# Fitting an antibody to a DUF2188 protein

How can one antibody satisfy a surface that mixes oily side chains, charged groups and the polar backbone of a β-strand? That is the problem posed by this site on the DUF2188 domain-containing protein of *Fibrella aestuarina*. All structures and binding outcomes here come from calculation rather than experiment.

Target: MRQKVYTVELFSSMQKWGIQLTDSDKRFPFFEFHPTQSEAVRLAREAAAVDQQKGIVARVVVKDEQGGPEQTYTYSLGT

Starting Fv: VH: QVQLQQPGAELVQPGTSVRLSCKASGYSLNTSYMHWVKQRPGQGLEWIGEIHTEIDLTNYNEKFKTKATLTVDKSSSTAYMQLSSLTSEDSAVYYCTRPIILQTALKYWGQGTLVTVSA VL: DIQMTQSPASLSASVGETVTITCRASGNIGYDLAWYQQKQGKSPQLLVYNTNDLADGVPSRFSGSESGTQYSLKINSLQPEDFGSYYCQHISYGSSTFGSGTKLELK

Predicted complex (target, then binder):
């Protein structure tokens, strides 16, 4: 089953919030950087919801400013 | 409004190198990938490669690994592609293009630079 | 590497007709497929991404679909502005392949 994980974390050297997308069907991750955690989370959650509609299991893993766990959103296909 | 600005044409000699520019403007300063695409006259599109404008991560189509070198200048929001050891096979239009946010599909396209390698 | 076999290479049609262009992937690409229109002398324009999502500003007469490894672009009720070249693309992080293209000409 194809799975996507959007990890939102602060890249402190750049002072930007990165979205790292890992896809179980792909060898290479995707990166995109945003100025705030809330913008990165919003965009990642929108993308994960679209993935769910297309039959792809998705999660959004949000880290705090220190790299610790803050929140996970799960977009599964069924109950 | 997102705009990708490319010079219209380059006339170059065989055996030399050329560096093509692509200046991004009007887009969110959020950084993502810049892609380059080749199109010979009357022919289809060929993907050359991509470069991440913030972290300088590059990926190339194997066919172009020794022909093309992708770089960025973050301070000017300009991506570059250098083509080396030019031959007539390199005469083409070269596009720079960028994806939709958090997608791979290429929404924003430059006008293309026509490279002509003269005999 | 994934190859994209696009057909037909050329197609003649009249305004008001419905046409379908296909691409077949050599392997599993899931929903990672886009369609582009290119009018002569212009840059490509994105029509469809994620197999069946219309890009902003694209008329609803365009639609994308898939069946297995075959992907289709359907254009209902052709308009004069629809003539030109069409390309499919598999695009993923780190790799991409375009189809060979379809030239759609006014009959």

Numbering is sequential along each chain. Antibody residues are marked VH or VL, and unmarked residues belong to the target. Each step is compared with the baseline, the best design so far.

## The aromatic surface

Step 1. VH Tyr33 rests on Phe30, VL Ser92 on Lys26, and VL Tyr93 on Leu21, Phe28 and Phe30. What does VH Y33I + VL S92N + VL Y93L do?

Prediction: It is strongly disfavored by the calculation. The antibody cannot be placed reliably. Lost aromatic packing may contribute, but no single replacement can be blamed.

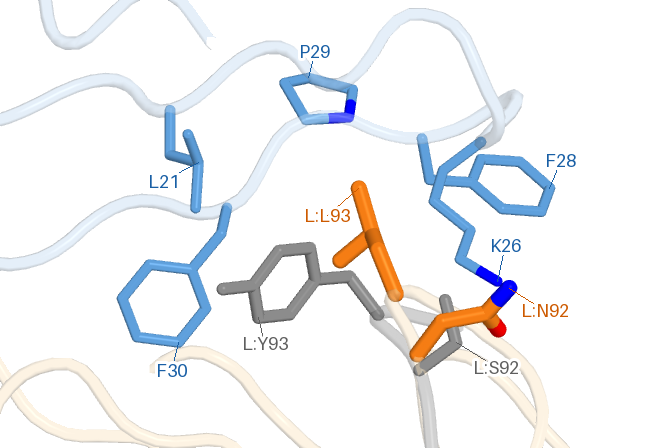
VL Y93L + VL S92N overlaid on the earlier pose near Lys26, Phe28 and Phe30, with old side chains gray, new ones orange and target residues blue. Here and below, any dashes link polar atoms that lie close in one sampled model; some don't hold up in repeat predictions, and the text doesn't count them.

Step 2. VH His52 contacts Phe31 and Phe33 and hydrogen-bonds to the Phe31 backbone. VH Leu57 has no steady partner, and VL Asn52 hydrogen-bonds to Lys54. How does VH H52D + VH L57E + VL N52D fare?

Prediction: It underperforms badly in silico, with no dependable binding geometry. Carboxylates may be costly to desolvate beside phenylalanines.

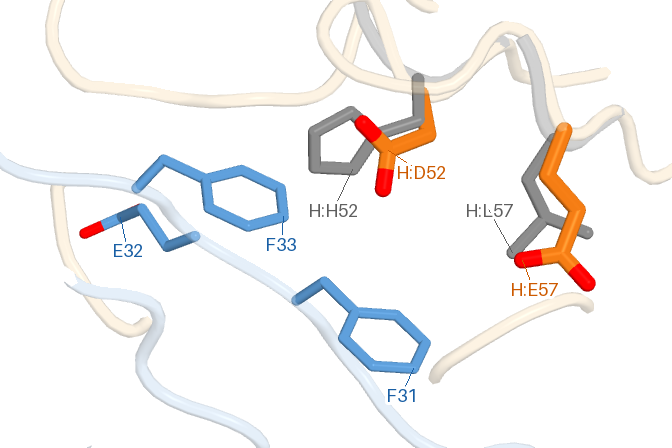
VH H52D + VH L57E overlaid on the earlier pose near Phe31, Glu32 and Phe33.

Step 3. What about VH H52K + VL N52G + VL Y93F, at the positions facing Phe31, Lys54 and Phe28, respectively?

Prediction: Predicted affinity decreases sharply, and the pose is again uncertain. Both variants lacking VH His52 fare poorly, which suggests that its ring matters, though neither isolates it.

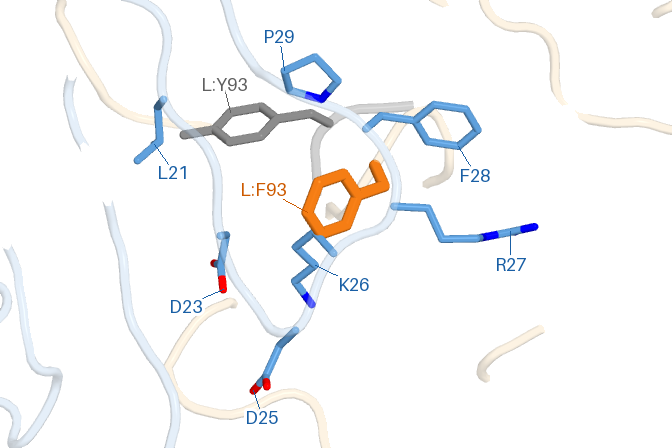
VL Y93F overlaid on the earlier pose near Leu21, Asp23 and Phe28.

## The light-chain rim and the strand edge

Step 4. VL Tyr31 lies against Lys54. What follows from VL Y31W?

Prediction: The variant is predicted to bind much worse. Tryptophan only grazes Arg2, Lys54 and Ile56, while VH loses contacts with Phe33, Glu32 and Lys16. The larger ring may disturb how both chains sit.

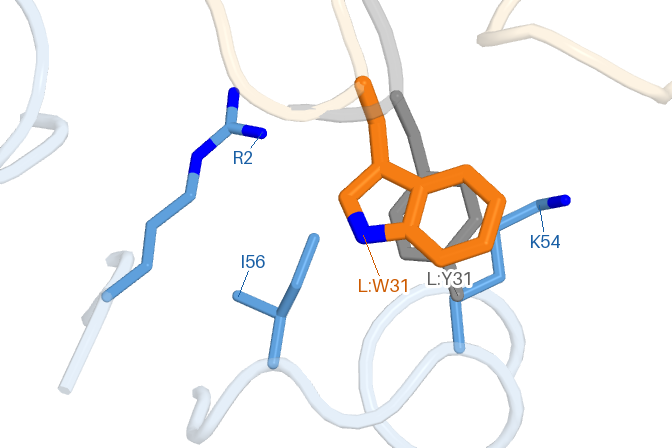
VL Y31W beside Arg2, Lys54 and Ile56.

Step 5. VH Thr31 makes a backbone-to-backbone hydrogen bond with Phe33. What is the effect of VH T31E?

Prediction: It is predicted to be strongly deleterious. The pose shifts, that bond disappears, and other VH contacts break. The glutamate brushes Glu32, so charge repulsion is a plausible cause.

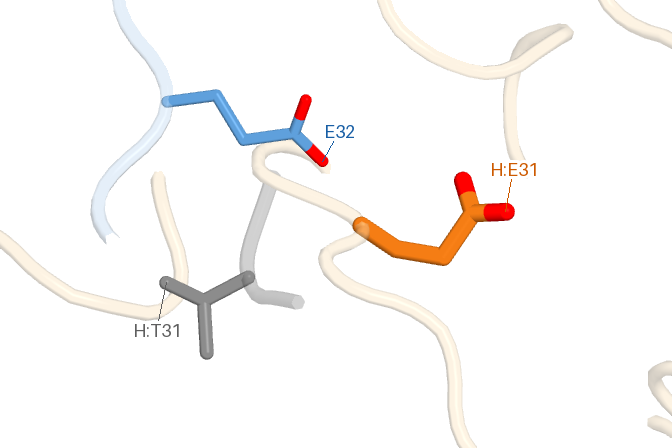
VH T31E near Glu32, with the old binder overlaid on the new pose.

Step 6. VH Glu54 touches Met14 and Phe33 and forms a salt bridge with Lys16. How does VH E54H compare?

Prediction: The calculation strongly disfavors it. Histidine meets Pro35 in a shifted pose, and the backbone hydrogen bonds of VH Thr31 and VH Leu102 are lost. Glutamate's shape and charge probably help align the loop.

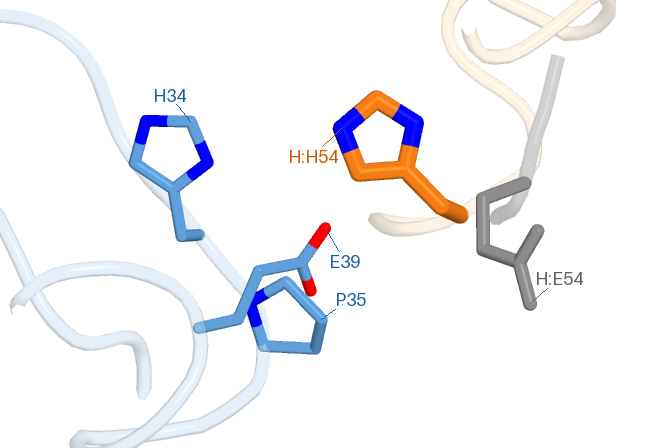
VH E54H near His34, Pro35 and Glu39, with the old binder overlaid on the new pose.

Step 7. VH Ser32 sits against Glu32. What does VH S32N change?

Prediction: It is predicted to be neutral, so the starting design remains the baseline. Asparagine adds contact with Phe30 and a hydrogen bond to Glu32, perhaps only repaying the cost of removing water from its amide.

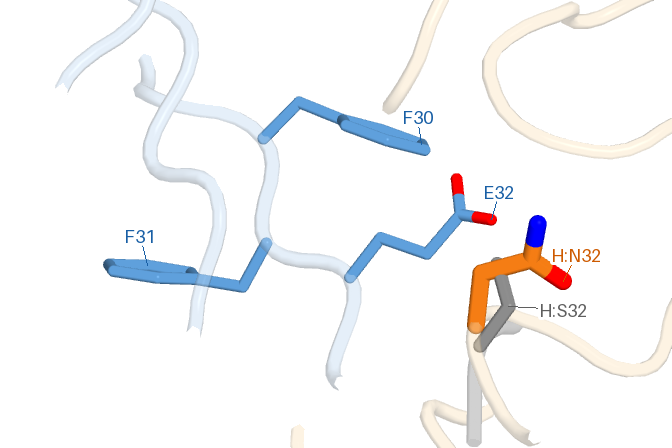
VH S32N beside Phe30, Phe31 and Glu32.

Step 8. VH Asn30 hydrogen-bonds to His34, VH Ser32 touches Glu32, and VL Ser92 touches Lys26. What comes of VH N30T + VH S32T + VL S92D?

Prediction: Predicted affinity increases, and this becomes the baseline. VL Asp92 forms a salt bridge with Lys26, and VH Thr32 skims the strand. VH Thr30 hydrogen-bonds to Lys16, which loses its bridge to VH Glu54. The new charge pair plausibly helps, but its share cannot be separated.

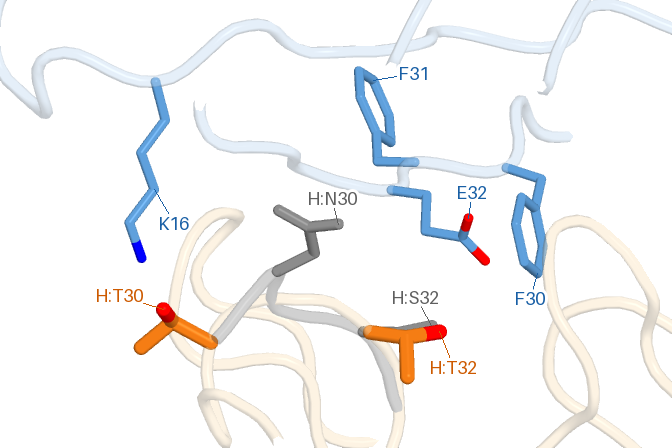
VH N30T + VH S32T near Lys16 and Glu32, with the old binder overlaid on the new pose.

## The phenylalanines and their basic neighbors

Step 9. VH Tyr33 now touches Phe30 and hydrogen-bonds to the Phe31 backbone. VH Ile55 meets Phe31 and Phe33, while VL Tyr93 meets Lys26, Phe28 and Phe30. How does VH Y33Q + VH I55F + VL Y93L fare?

Prediction: It is predicted to bind far worse. The packing partners remain, and VH Phe55 adds Phe11, but VH Gln33 lacks the hydrogen bond. That loss or a poorer fit may outweigh the added contact.

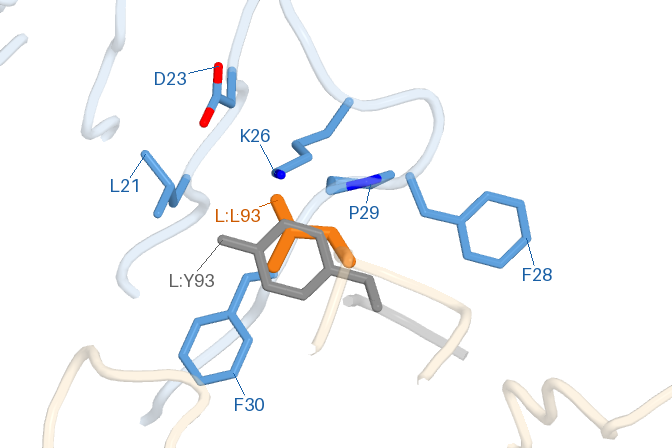
VL Y93L beside Lys26, Phe28 and Phe30.

Step 10. What if VL Y93D alone replaces the ring lying on Lys26, Phe28 and Phe30?

Prediction: Predicted affinity is about unchanged, and the baseline keeps tyrosine. Aspartate gives up Phe30 but forms a salt bridge with Arg27 and hydrogen bonds to the Arg27 and Phe28 backbones. Polar contacts apparently compensate for the ring.

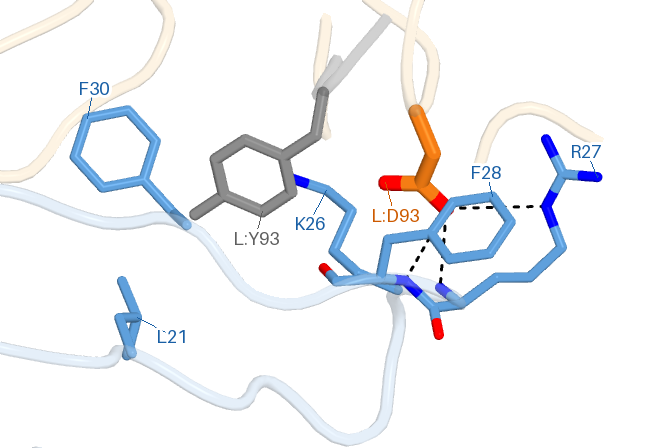
VL Y93D beside Lys26, Arg27 and Phe28.

Step 11. VL Asn52 hydrogen-bonds to Lys54. What does VL N52H do?

Prediction: It underperforms in silico. Histidine finds no lasting partner, and VH Leu102 loses contact with Ala47. The compact amide probably suits the lysine better.

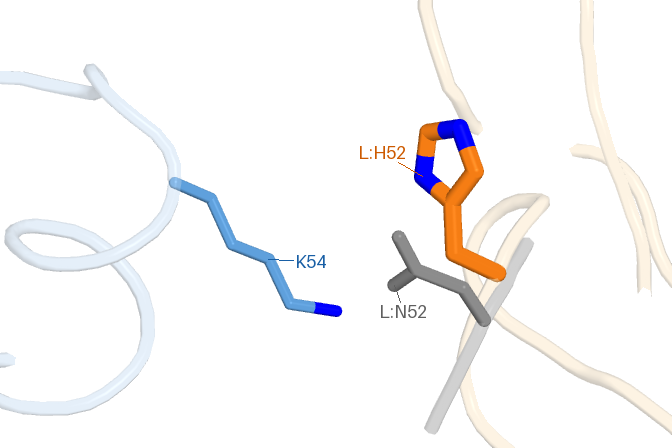
VL N52H beside Lys54.

## Between sheet and helix, and the surrounding loops

Step 12. VH Leu102 nestles against Ile19, Glu32, Leu43 and Ala47, and its backbone hydrogen-bonds to Glu32. VH Ile55 and VL Tyr93 cover phenylalanines. What results from VH I55Y + VH L102D + VL Y93H?

Prediction: The combination is predicted to be highly deleterious, and no trustworthy pose emerges. Placing a carboxylate among hydrophobic residues and beside Glu32 is a likely penalty, though the other replacements may contribute.

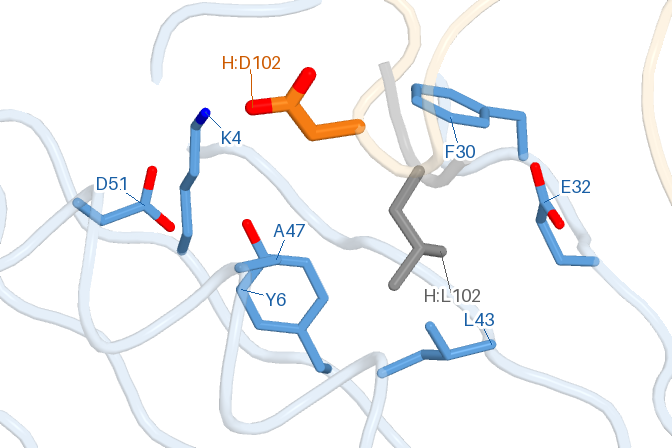
VH L102D near Glu32, Leu43 and Ala47.

Step 13. VH Thr32 skims the strand, VH Leu102 occupies that hydrophobic patch, and VL Asn52 holds Lys54. What about VH T32V + VH L102F + VL N52G?

Prediction: Predicted affinity decreases steeply. VH Phe102 reaches Tyr6 and Phe30 but loses Leu43 and the bond to Glu32. VH Val32 only brushes Glu32, VL Gly52 releases Lys54, and VH hydrogen bonds to Lys16, Phe31 and Phe33 vanish. The bulkier ring may pry VH from the strand.

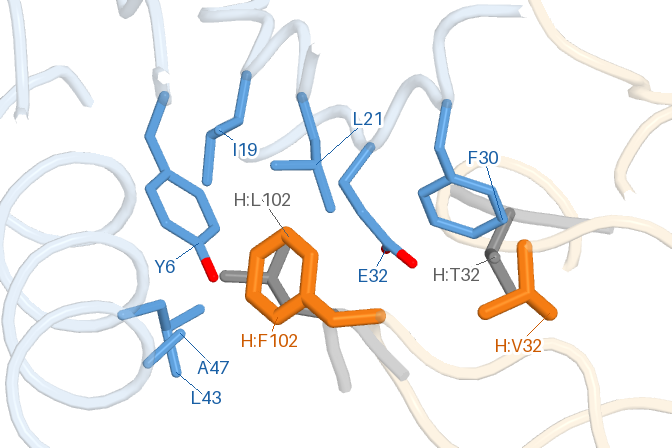
VH L102F + VH T32V near Tyr6, Ile19, Phe30 and Glu32.

Step 14. VH Tyr33 engages Phe30 and Phe31, VL Asn50 grazes Lys54, and VL Tyr93 spans Lys26, Phe28 and Phe30. How does VH Y33M + VL N50Q + VL Y93E compare?

Prediction: It is heavily disfavored by the calculation. VL Gln50 gains a backbone hydrogen bond to Lys54, but VH Met33 has no steady contact and VL Glu93 keeps only Phe28. Taking both tyrosines off Phe30 may be the cost.

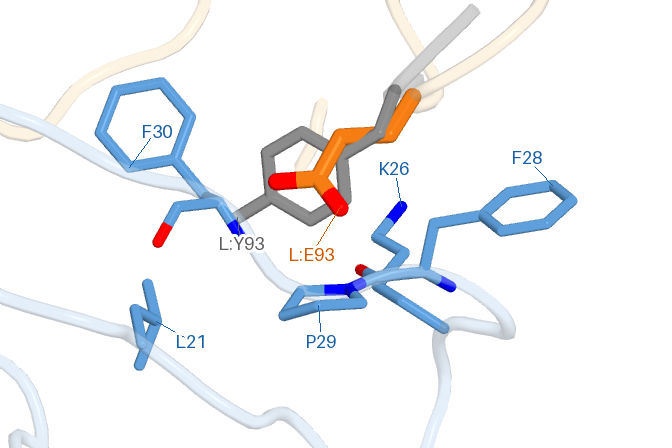
VL Y93E near Lys26, Phe28 and Phe30.

Step 15. VH Ile101 contacts Glu32 and Leu43. What does VH I101L change?

Prediction: It is predicted to be beneficial and joins the baseline. Leucine keeps both partners and adds His34, while the bridge from VH Glu54 to Lys16 returns. Moving the side-chain branch outward probably improves the fit without adding bulk.

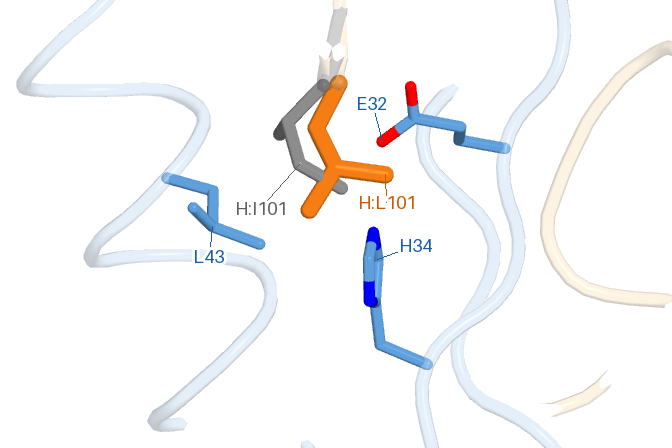
VH I101L beside Glu32, His34 and Leu43.

Step 16. VH Thr53 and VH Leu57 lack steady target contacts, and VH Gln103 just reaches Phe30. What follows from VH T53P + VH L57Q + VH Q103H?

Prediction: The variant outperforms the baseline in silico and replaces it. VH Pro53 has no steady partner, VH Gln57 grazes Phe31, and VH His103 skims Phe30 and Glu32. Elsewhere, VL Tyr93 gains Leu21 and Asp23. The new residues' contacts explain little, though proline might stiffen its loop.

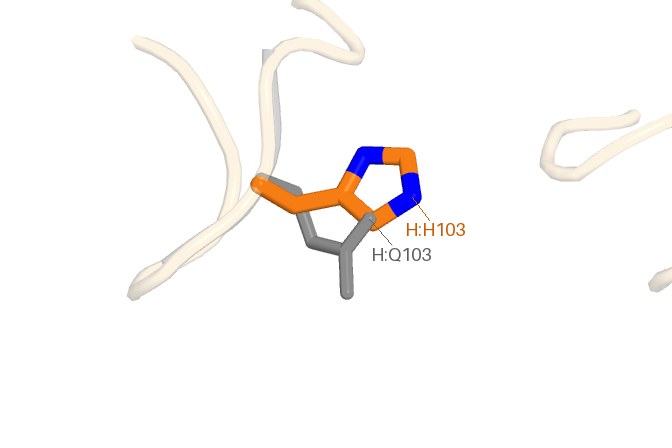
VH Q103H, with no target residue close enough to be drawn.

## The whole interface

The design from step 16 is the best overall and is predicted to bind far better than the start. It carries VH N30T + S32T + T53P + L57Q + I101L + Q103H, together with VL S92D.

Final Fv: VH: QVQLQQPGAELVQPGTSVRLSCKASGYSLTTTYMHWVKQRPGQGLEWIGEIHPEIDQTNYNEKFKTKATLTVDKSSSTAYMQLSSLTSEDSAVYYCTRPILLHTALKYWGQGTLVTVSA VL: DIQMTQSPASLSASVGETVTITCRASGNIGYDLAWYQQKQGKSPQLLVYNTNDLADGVPSRFSGSESGTQYSLKINSLQPEDFGSYYCQHIDYGSSTFGSGTKLELK

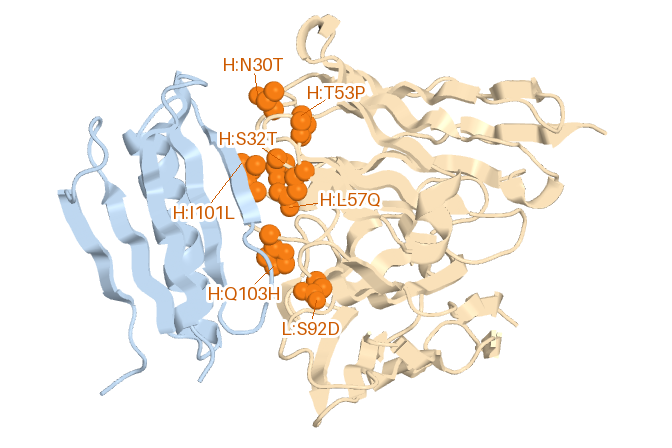
The final complex, with the target pale blue, the binder pale orange and side chains that differ from the start as orange spheres.

Along the target's strand, the predictions favor backbone hydrogen bonds from VH Thr31, VH Tyr33 and VH His52, with those rings and VH Ile55 covering the phenylalanines. Toward the helix, they favor medium-sized aliphatic side chains, leucine at both VH 101 and VH 102.

The basic rim is matched by acids and small polar groups: VH Thr30 and VH Glu54 at Lys16, VL Asp32 and VL Asp92 at Lys26, and VL Asn52 and VL Asp53 at Lys54. VL 93 accepts either tyrosine or aspartate.

The calculations argue against tryptophan in place of VL Tyr31, glutamate at VH 31, and histidine at VH 54 or VL 52. Charge or extra bulk at VH 102, and replacement of VH Tyr33 or VH His52, also look unfavorable, although that evidence comes only from combined replacements.